The binder covered a mostly helical surface of an HTH merR-type domain-containing protein from Actinomycetes, where nonpolar and aromatic side chains lay among charged ones and short loops. The effects on binding described here, like the structures behind them, were computed rather than measured.

Target sequence, possibly one domain of the protein: MHYYDEIGLLQPGGRSATGYRLYSDSDLERLQRILFYRELDFGLEDIASMLNDSRLSDEDHLRRQHELLSDRIFRHQAMVALIDKELSARKAGITLTPAERLEVFGGDRLVDAADEAERRWGGLPEFAQRRDRTTRYTKQDWLDLRAEQREIHQSLADAMRAGTAAEDPAVMDLAERHRRHLERWFHDCDFDTHRRLAEEYRANRRLGLNYDDMAAGLSQYIHDAILANCRRSNCVSEVPGG

Starting binder: MSEYKKKIESVLEEWSDLLTEDEKEDLRKKAEKLVRKGIINEEMDDETLGEIYIYLINNSLAFRF

Modelled complex:
Amino acid sequence: MHYYDEIGLLQPGGRSATGYRLYSDSDLERLQRILFYRELDFGLEDIASMLNDSRLSDEDHLRRQHELLSDRIFRHQAMVALIDKELSARKAGITLTPAERLEVFGGDRLVDAADEAERRWGGLPEFAQRRDRTTRYTKQDWLDLRAEQREIHQSLADAMRAGTAAEDPAVMDLAERHRRHLERWFHDCDFDTHRRLAEEYRANRRLGLNYDDMAAGLSQYIHDAILANCRRSNCVSEVPGG
Amino acid sequence: MSEYKKKIESVLEEWSDLLTEDEKEDLRKKAEKLVRKGIINEEMDDETLGEIYIYLINNSLAFRF
């Protein structure tokens, strides 16, 4: 504890009658945060900067710690997946592509452009699956995917402009096509997953901006249609035998 | 213009109907970063460069759609 005192990271609240340093419960909580950031390989100056920022609440620190650990987990999981691909390819006599080898051996820097999405989605399996499943898509695959997505989104926008309620069976059928579209191209997408994504579209303006760019209010309309379809599809009759 | 820059511009033109201008610029920056790290160079053949650039494009598009 002397070292942290010397560099200003942790100061005792007082001394005993015999001169020993006394640390309060809040001092011990601060020490726990220091040790947590140290586990993530932060330098002590960076830790001091974060802990001394009066604009950051306890909740802000927890959100930051969660974000940092989720990013590390995601990066390590991606590396394990690439190593698993290499091991599987060697058993089958197949060689990883040059790009795949560069991701394994070049570190995480090849994915820097995805940092915004990784920051917001932090370690969600849907994003790892997206990256894994799309890694070898051809241009034609992307054109087919885009055409399918545009048709689904246009049909939803048309229904919204016609004043059709999001709970209308026809609109819920469009939400089901949206769910199957995600499942076909990107990731496993059961109803619980689709509901979570709908909440992210509404809660995170950056994720909803593409929908609202197409038609004002579309992100909320899609959200409502997805929830309605999930409720329709998860309704289980409690009538025994029928 | 170096050969790797010629190849990235060729690939970006081929894929231009799927890429925004911001995405193209990000991919150029990533290619330059790969050169600085020594991961790609002028002696790398066009097929290998193309595969690397398509991998970068796929990674970018995975989070747009």

The starting design, a 65-residue minibinder, met the target through its three helices and two loop residues. Every mutation was made in the binder, on the best design so far, which also served as the comparison.

Design 1 changed K to I at position 33, L to V at position 34 and F to Q at position 63. In the second helix, K33 had formed a salt bridge with target D112 and L34 had touched L110; in the third, F63 had rested against target F127 and R131. The mutations were predicted to diminish binding sharply. No reliable pose emerged, perhaps because a charge pair and nonpolar surface were lost together.

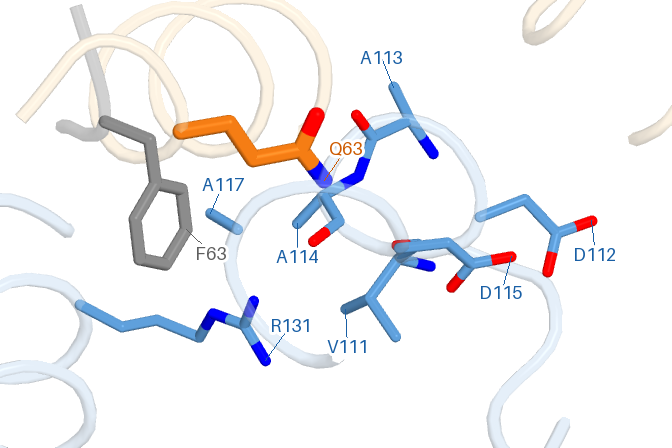
F to Q at position 63, overlaid on the earlier pose near target D112 and R131, with the old side chain gray, the new one orange and target residues blue. In every panel, a dashed line is a polar contact in that particular model; only those that persist from model to model count as bonds in the text.

Design 2 combined N to W at position 58 with F to V at position 63. N58, in the third helix, had hydrogen-bonded to target W142 and the backbone of T134, T135 and Y137, while F63 had contacted F127 and R131. Affinity was expected to be greatly reduced. The binder could not be placed confidently; a bulky indole probably could not reproduce the small amide's bonds.

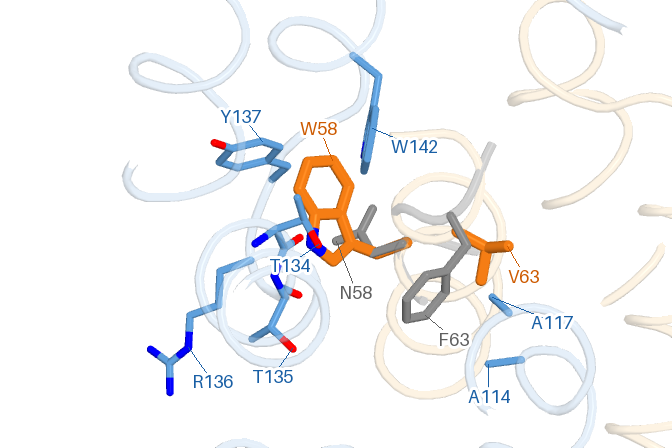
N to W at position 58 and F to V at position 63, overlaid near target A117, T135 and W142.

Design 3 introduced D to E at position 17, I to F at position 39 and N to R at position 59. D17, in the first helix, had paired with target K139 and made a backbone hydrogen bond with R146. The loop residue I39 had touched target L102, and N59 had only grazed V111 and R131. This set was predicted to boost binding and became the best design so far. E17 kept the backbone bond, formed a salt bridge with target R146 and touched L143. F39 lay against target F105, and R59 paired with E118 despite approaching the positive R131. Elsewhere, binder W15 gained target T138 and binder F65 lost F186. Longer charged side chains and a larger nonpolar face may all have helped, but none was tested alone.

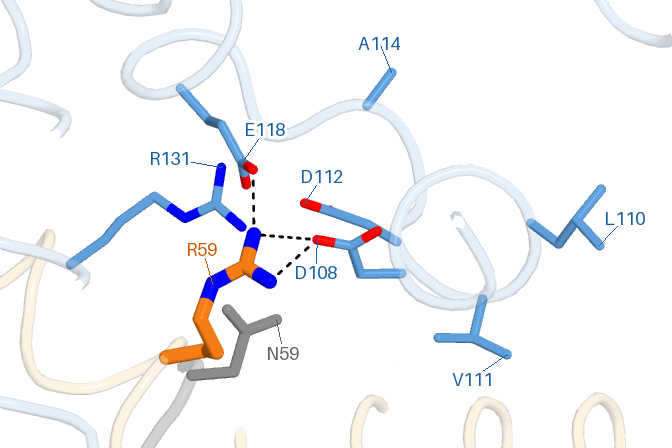
N to R at position 59, with target D112, E118 and R131.

Design 4 altered the third helix with L to R at position 61, A to V at position 62 and F to L at position 63. L61 had leaned on target W142, A62 had touched T134 and bonded through its backbone to R130, and F63 had met F127 and R131. The changes were predicted to destabilize the complex severely. The pose was uncertain, possibly because R61 added positive charge near an arginine-rich surface or V62 crowded a close approach.

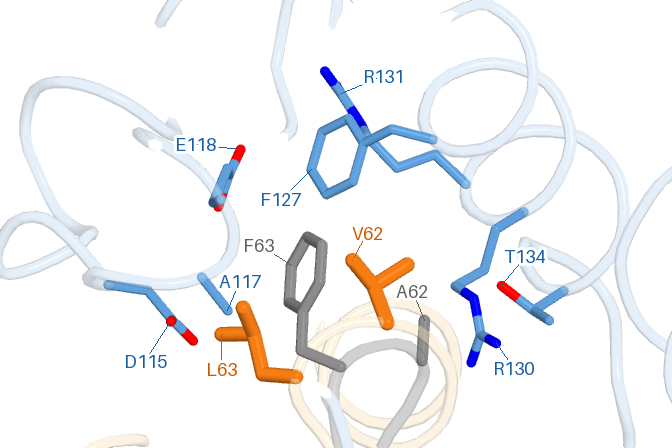
F to L at position 63 and A to V at position 62, overlaid near target F127, R130 and T134.

Design 5 paired L to I at position 18 with F to E at position 63. L18 had nestled among target K139, W142, L143 and R146, and F63 against F127 and R131. A large reduction in affinity was expected. No dependable model resulted, but branching at 18 may have spoiled the fit, and a carboxylate was an unlikely partner for target F127.

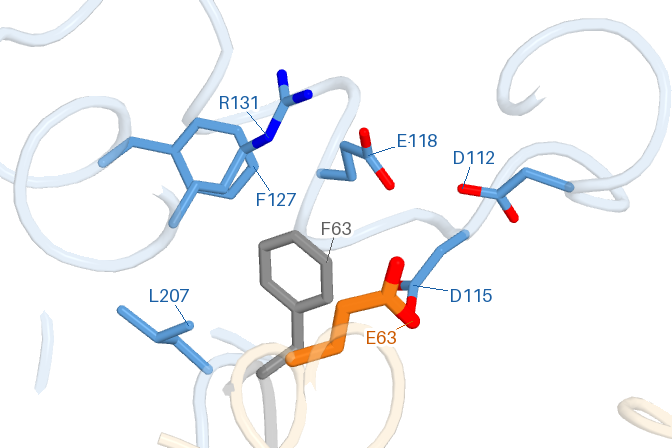
F to E at position 63, overlaid near target D115, E118 and F127.

Design 6 carried E to K at position 17, N to Y at position 58 and F to M at position 65. E17 had paired with target R146, N58 had made its hydrogen bonds, and the terminal F65 had contacted target W142, L145, R146 and Q149. Binding was predicted to diminish greatly. The placement was unresolved; plausible causes included a lysine facing target R146 and the loss of the amide at 58.

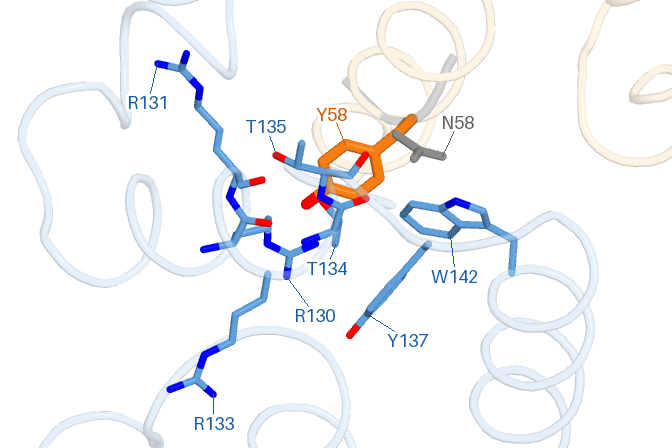
N to Y at position 58, overlaid near target T134, T135, Y137 and W142.

Design 7 made N to H at position 58, F to Y at position 63 and F to Y at position 65. N58 had bonded to the target backbone, and the phenylalanines had lain against target F127 and W142, respectively. The complex was predicted to be strongly destabilized. No trustworthy pose was found. Histidine may have misaligned the hydrogen bonds, or the added hydroxyls may have lacked partners.

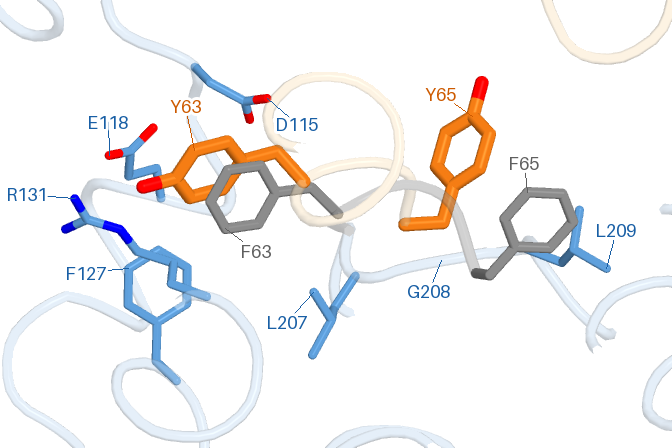
F to Y at positions 63 and 65, overlaid near target F127, R131 and L209.

Design 8 comprised L to T at position 18, K to R at position 37 and F to L at position 39. L18 had packed beside target W142 and L143, K37 had just brushed L110, and F39 had met F105. These mutations were expected to reduce affinity substantially. The model left the contacts undefined, though shrinking two nonpolar side chains seemed a likelier cause than swapping a peripheral basic residue.

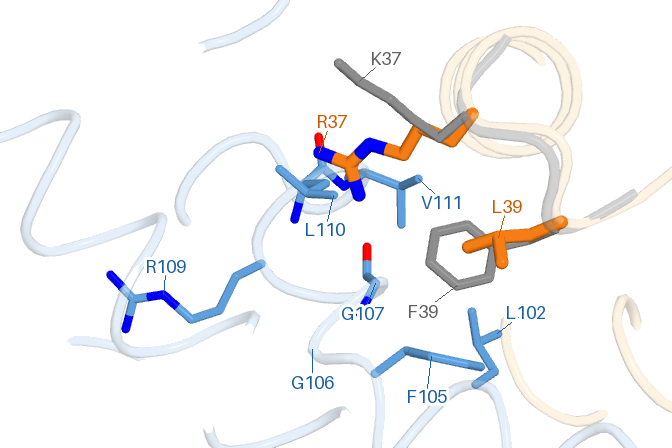
F to L at position 39 and K to R at position 37, overlaid near target L102, F105 and L110.

Design 9 changed E to I at position 17 and R to I at position 59, residues that had formed salt bridges with target R146 and E118, respectively. The pair was predicted to diminish binding markedly. The binder found no well-defined position, consistent with isoleucine being unable to replace either charge pair.

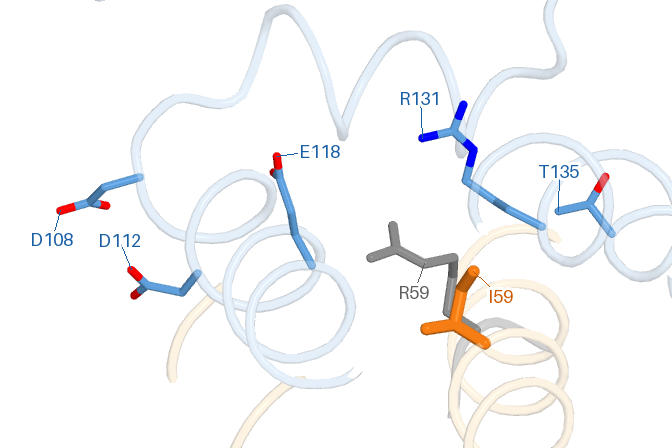
R to I at position 59, with target D112, E118 and R131.

Design 10 brought together W to I at position 15, K to Y at position 33 and F to E at position 65. W15 had covered target T138, K139 and W142, K33 had touched V111, and F65 had lain against W142 and L145. Severe destabilization was predicted. The interface could not be modelled reliably, perhaps because two rings flanking target W142 were removed at once.

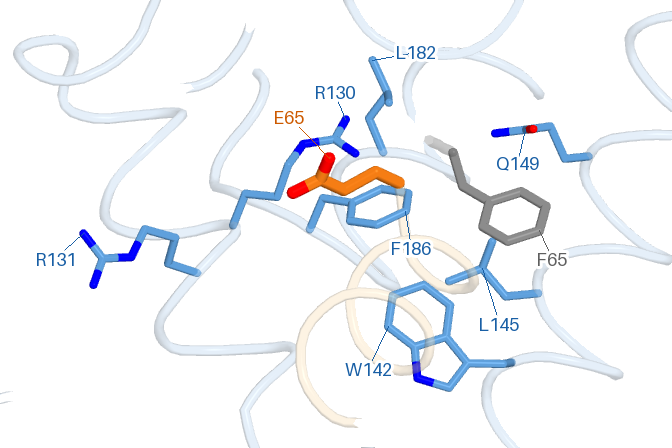
F to E at position 65, overlaid near target W142, L145 and Q149.

Design 11 combined Y to F at position 55 with F to I at position 63. Y55, in the third helix, had touched target A99, L102 and T135, and F63 had touched F127 and R131. The mutations were expected to enhance affinity, and this became the best design so far. F55 kept those neighbors and added target E103. I63 retained target F127, gained E116, A117 and R120, and made a backbone hydrogen bond with W121. Binder R59 lost its bridge to target E118, and binder L18 and F65 stopped packing against K139 and Q149, respectively. Broader packing at 63 or removal of the hydroxyl at 55 may have outweighed these losses. The contacts did not explain why similar residues, V and L, had fared poorly at 63, though both had come with other mutations.

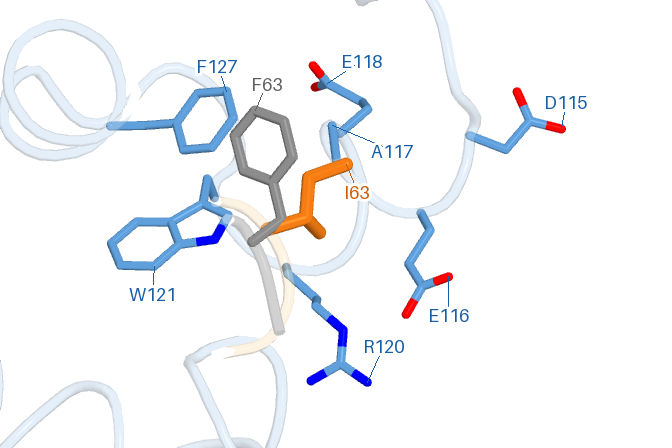
F to I at position 63, with target E116, A117, R120, W121 and F127.

Design 12 introduced L to T at position 18, N to S at position 58 and L to K at position 61. All three original residues had contacted target W142, and N58 had also bonded to the target backbone. Binding was predicted to be much diminished. No convincing pose remained; serine was probably too short for the same bonds, and the tryptophan lost two nonpolar neighbors.

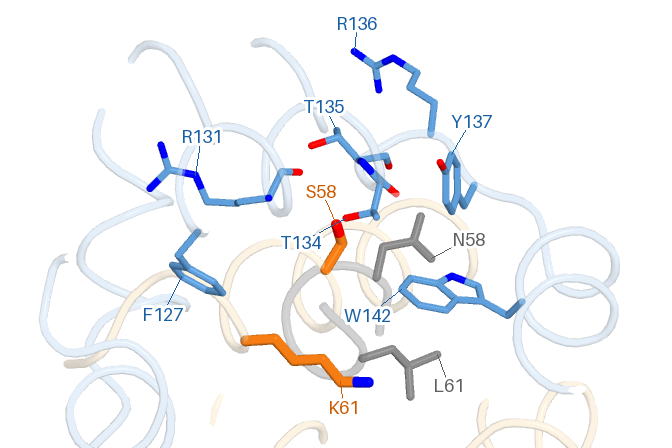
N to S at position 58 and L to K at position 61, overlaid near target T135, Y137 and W142.

Design 13 made F to W at position 39 and A to P at position 62. F39 now lay against target L102 and L110, and A62 had bonded through its backbone to R130. Affinity was expected to fall steeply. The arrangement was indeterminate, but proline may have distorted the third helix, or tryptophan may have overfilled its site.

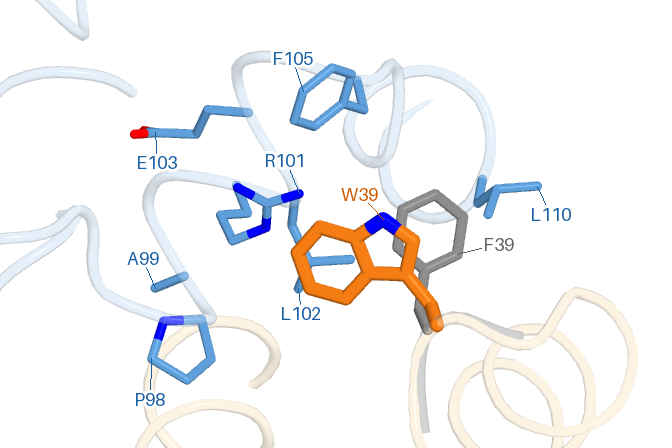
F to W at position 39, overlaid near target L102, F105 and L110.

Design 14 carried N to Q at position 58, L to I at position 61 and F to L at position 65. Each original residue had touched target W142, with N58 also bonding to the backbone nearby. The set was predicted to destabilize the complex greatly. Modelling gave no firm pose, suggesting that this region depended on side-chain length and shape as well as chemistry.

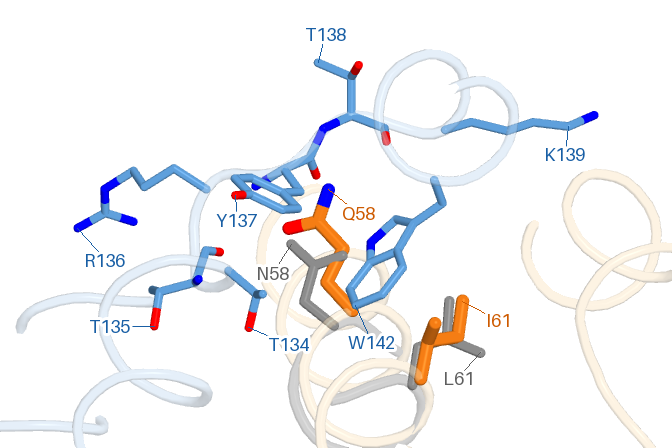
N to Q at position 58 and L to I at position 61, overlaid near target T135, Y137 and W142.

Design 15 changed F to L at position 39, L to A at position 61 and A to L at position 62. These residues had contacted target L102 and L110, W142, and R130 and T134, respectively. A large loss of binding was predicted. The pose was again unreliable; A61 may have left a gap while L62 crowded the target.

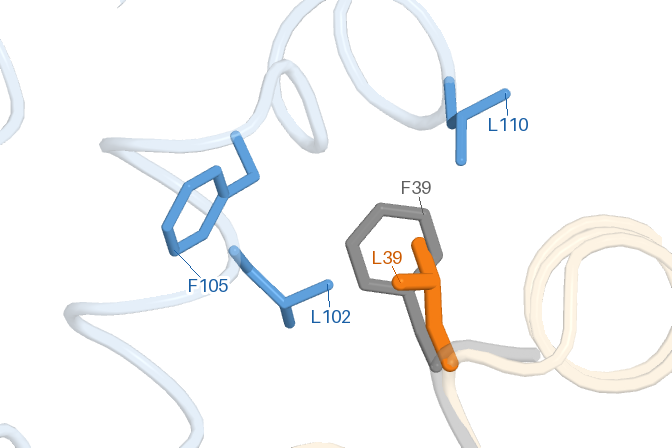
F to L at position 39, overlaid near target L102, F105 and L110.

Design 16 altered the second helix with K to R at position 29 and K to E at position 33. K29 had made no persistent target contact, and K33 had touched target L110. Affinity was expected to be essentially unchanged, and the mutations were not kept. R29 stayed clear of the target and E33 still touched L110, suggesting that this contact relied on the side chain's carbons rather than its charge.

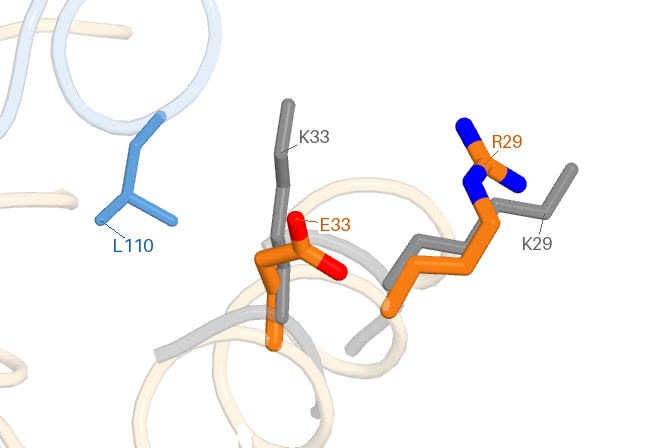
K to E at position 33 and K to R at position 29, with target L110.

Design 11 was the best overall and was predicted to bind far more strongly than the starting binder, with a confidently modelled interface. It retained E17, F39 and R59 from design 3 and added F55 and I63.

Final binder: MSEYKKKIESVLEEWSELLTEDEKEDLRKKAEKLVRKGFINEEMDDETLGEIYIFLINRSLAIRF

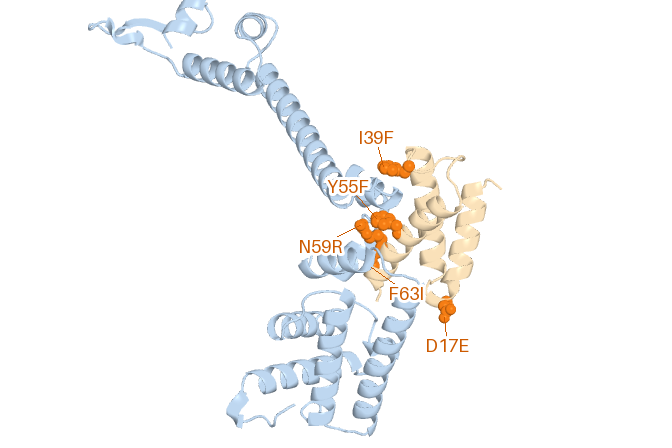
The final complex, with the target pale blue, the binder pale orange and side chains that differ from the start as orange spheres.

The predictions favored surrounding target W142 with binder W15, L18, L61 and F65, and keeping N58 to bond with it and the backbone of T134, T135 and Y137. They favored phenylalanines at binder positions 39 and 55 near target L102, a small alanine at 62, and isoleucine at 63 beside target A117 and F127. Charge complemented this packing: in the final model, binder E17 paired with target K139 and R146, and binder R59 with E103 and D112. Binder positions 29 and 33 tolerated the charged replacements tried. Changes to avoid included replacing N58, disturbing the nonpolar residues around target W142, enlarging A62 and removing the charges at 17 and 59, although each was tested only alongside other mutations.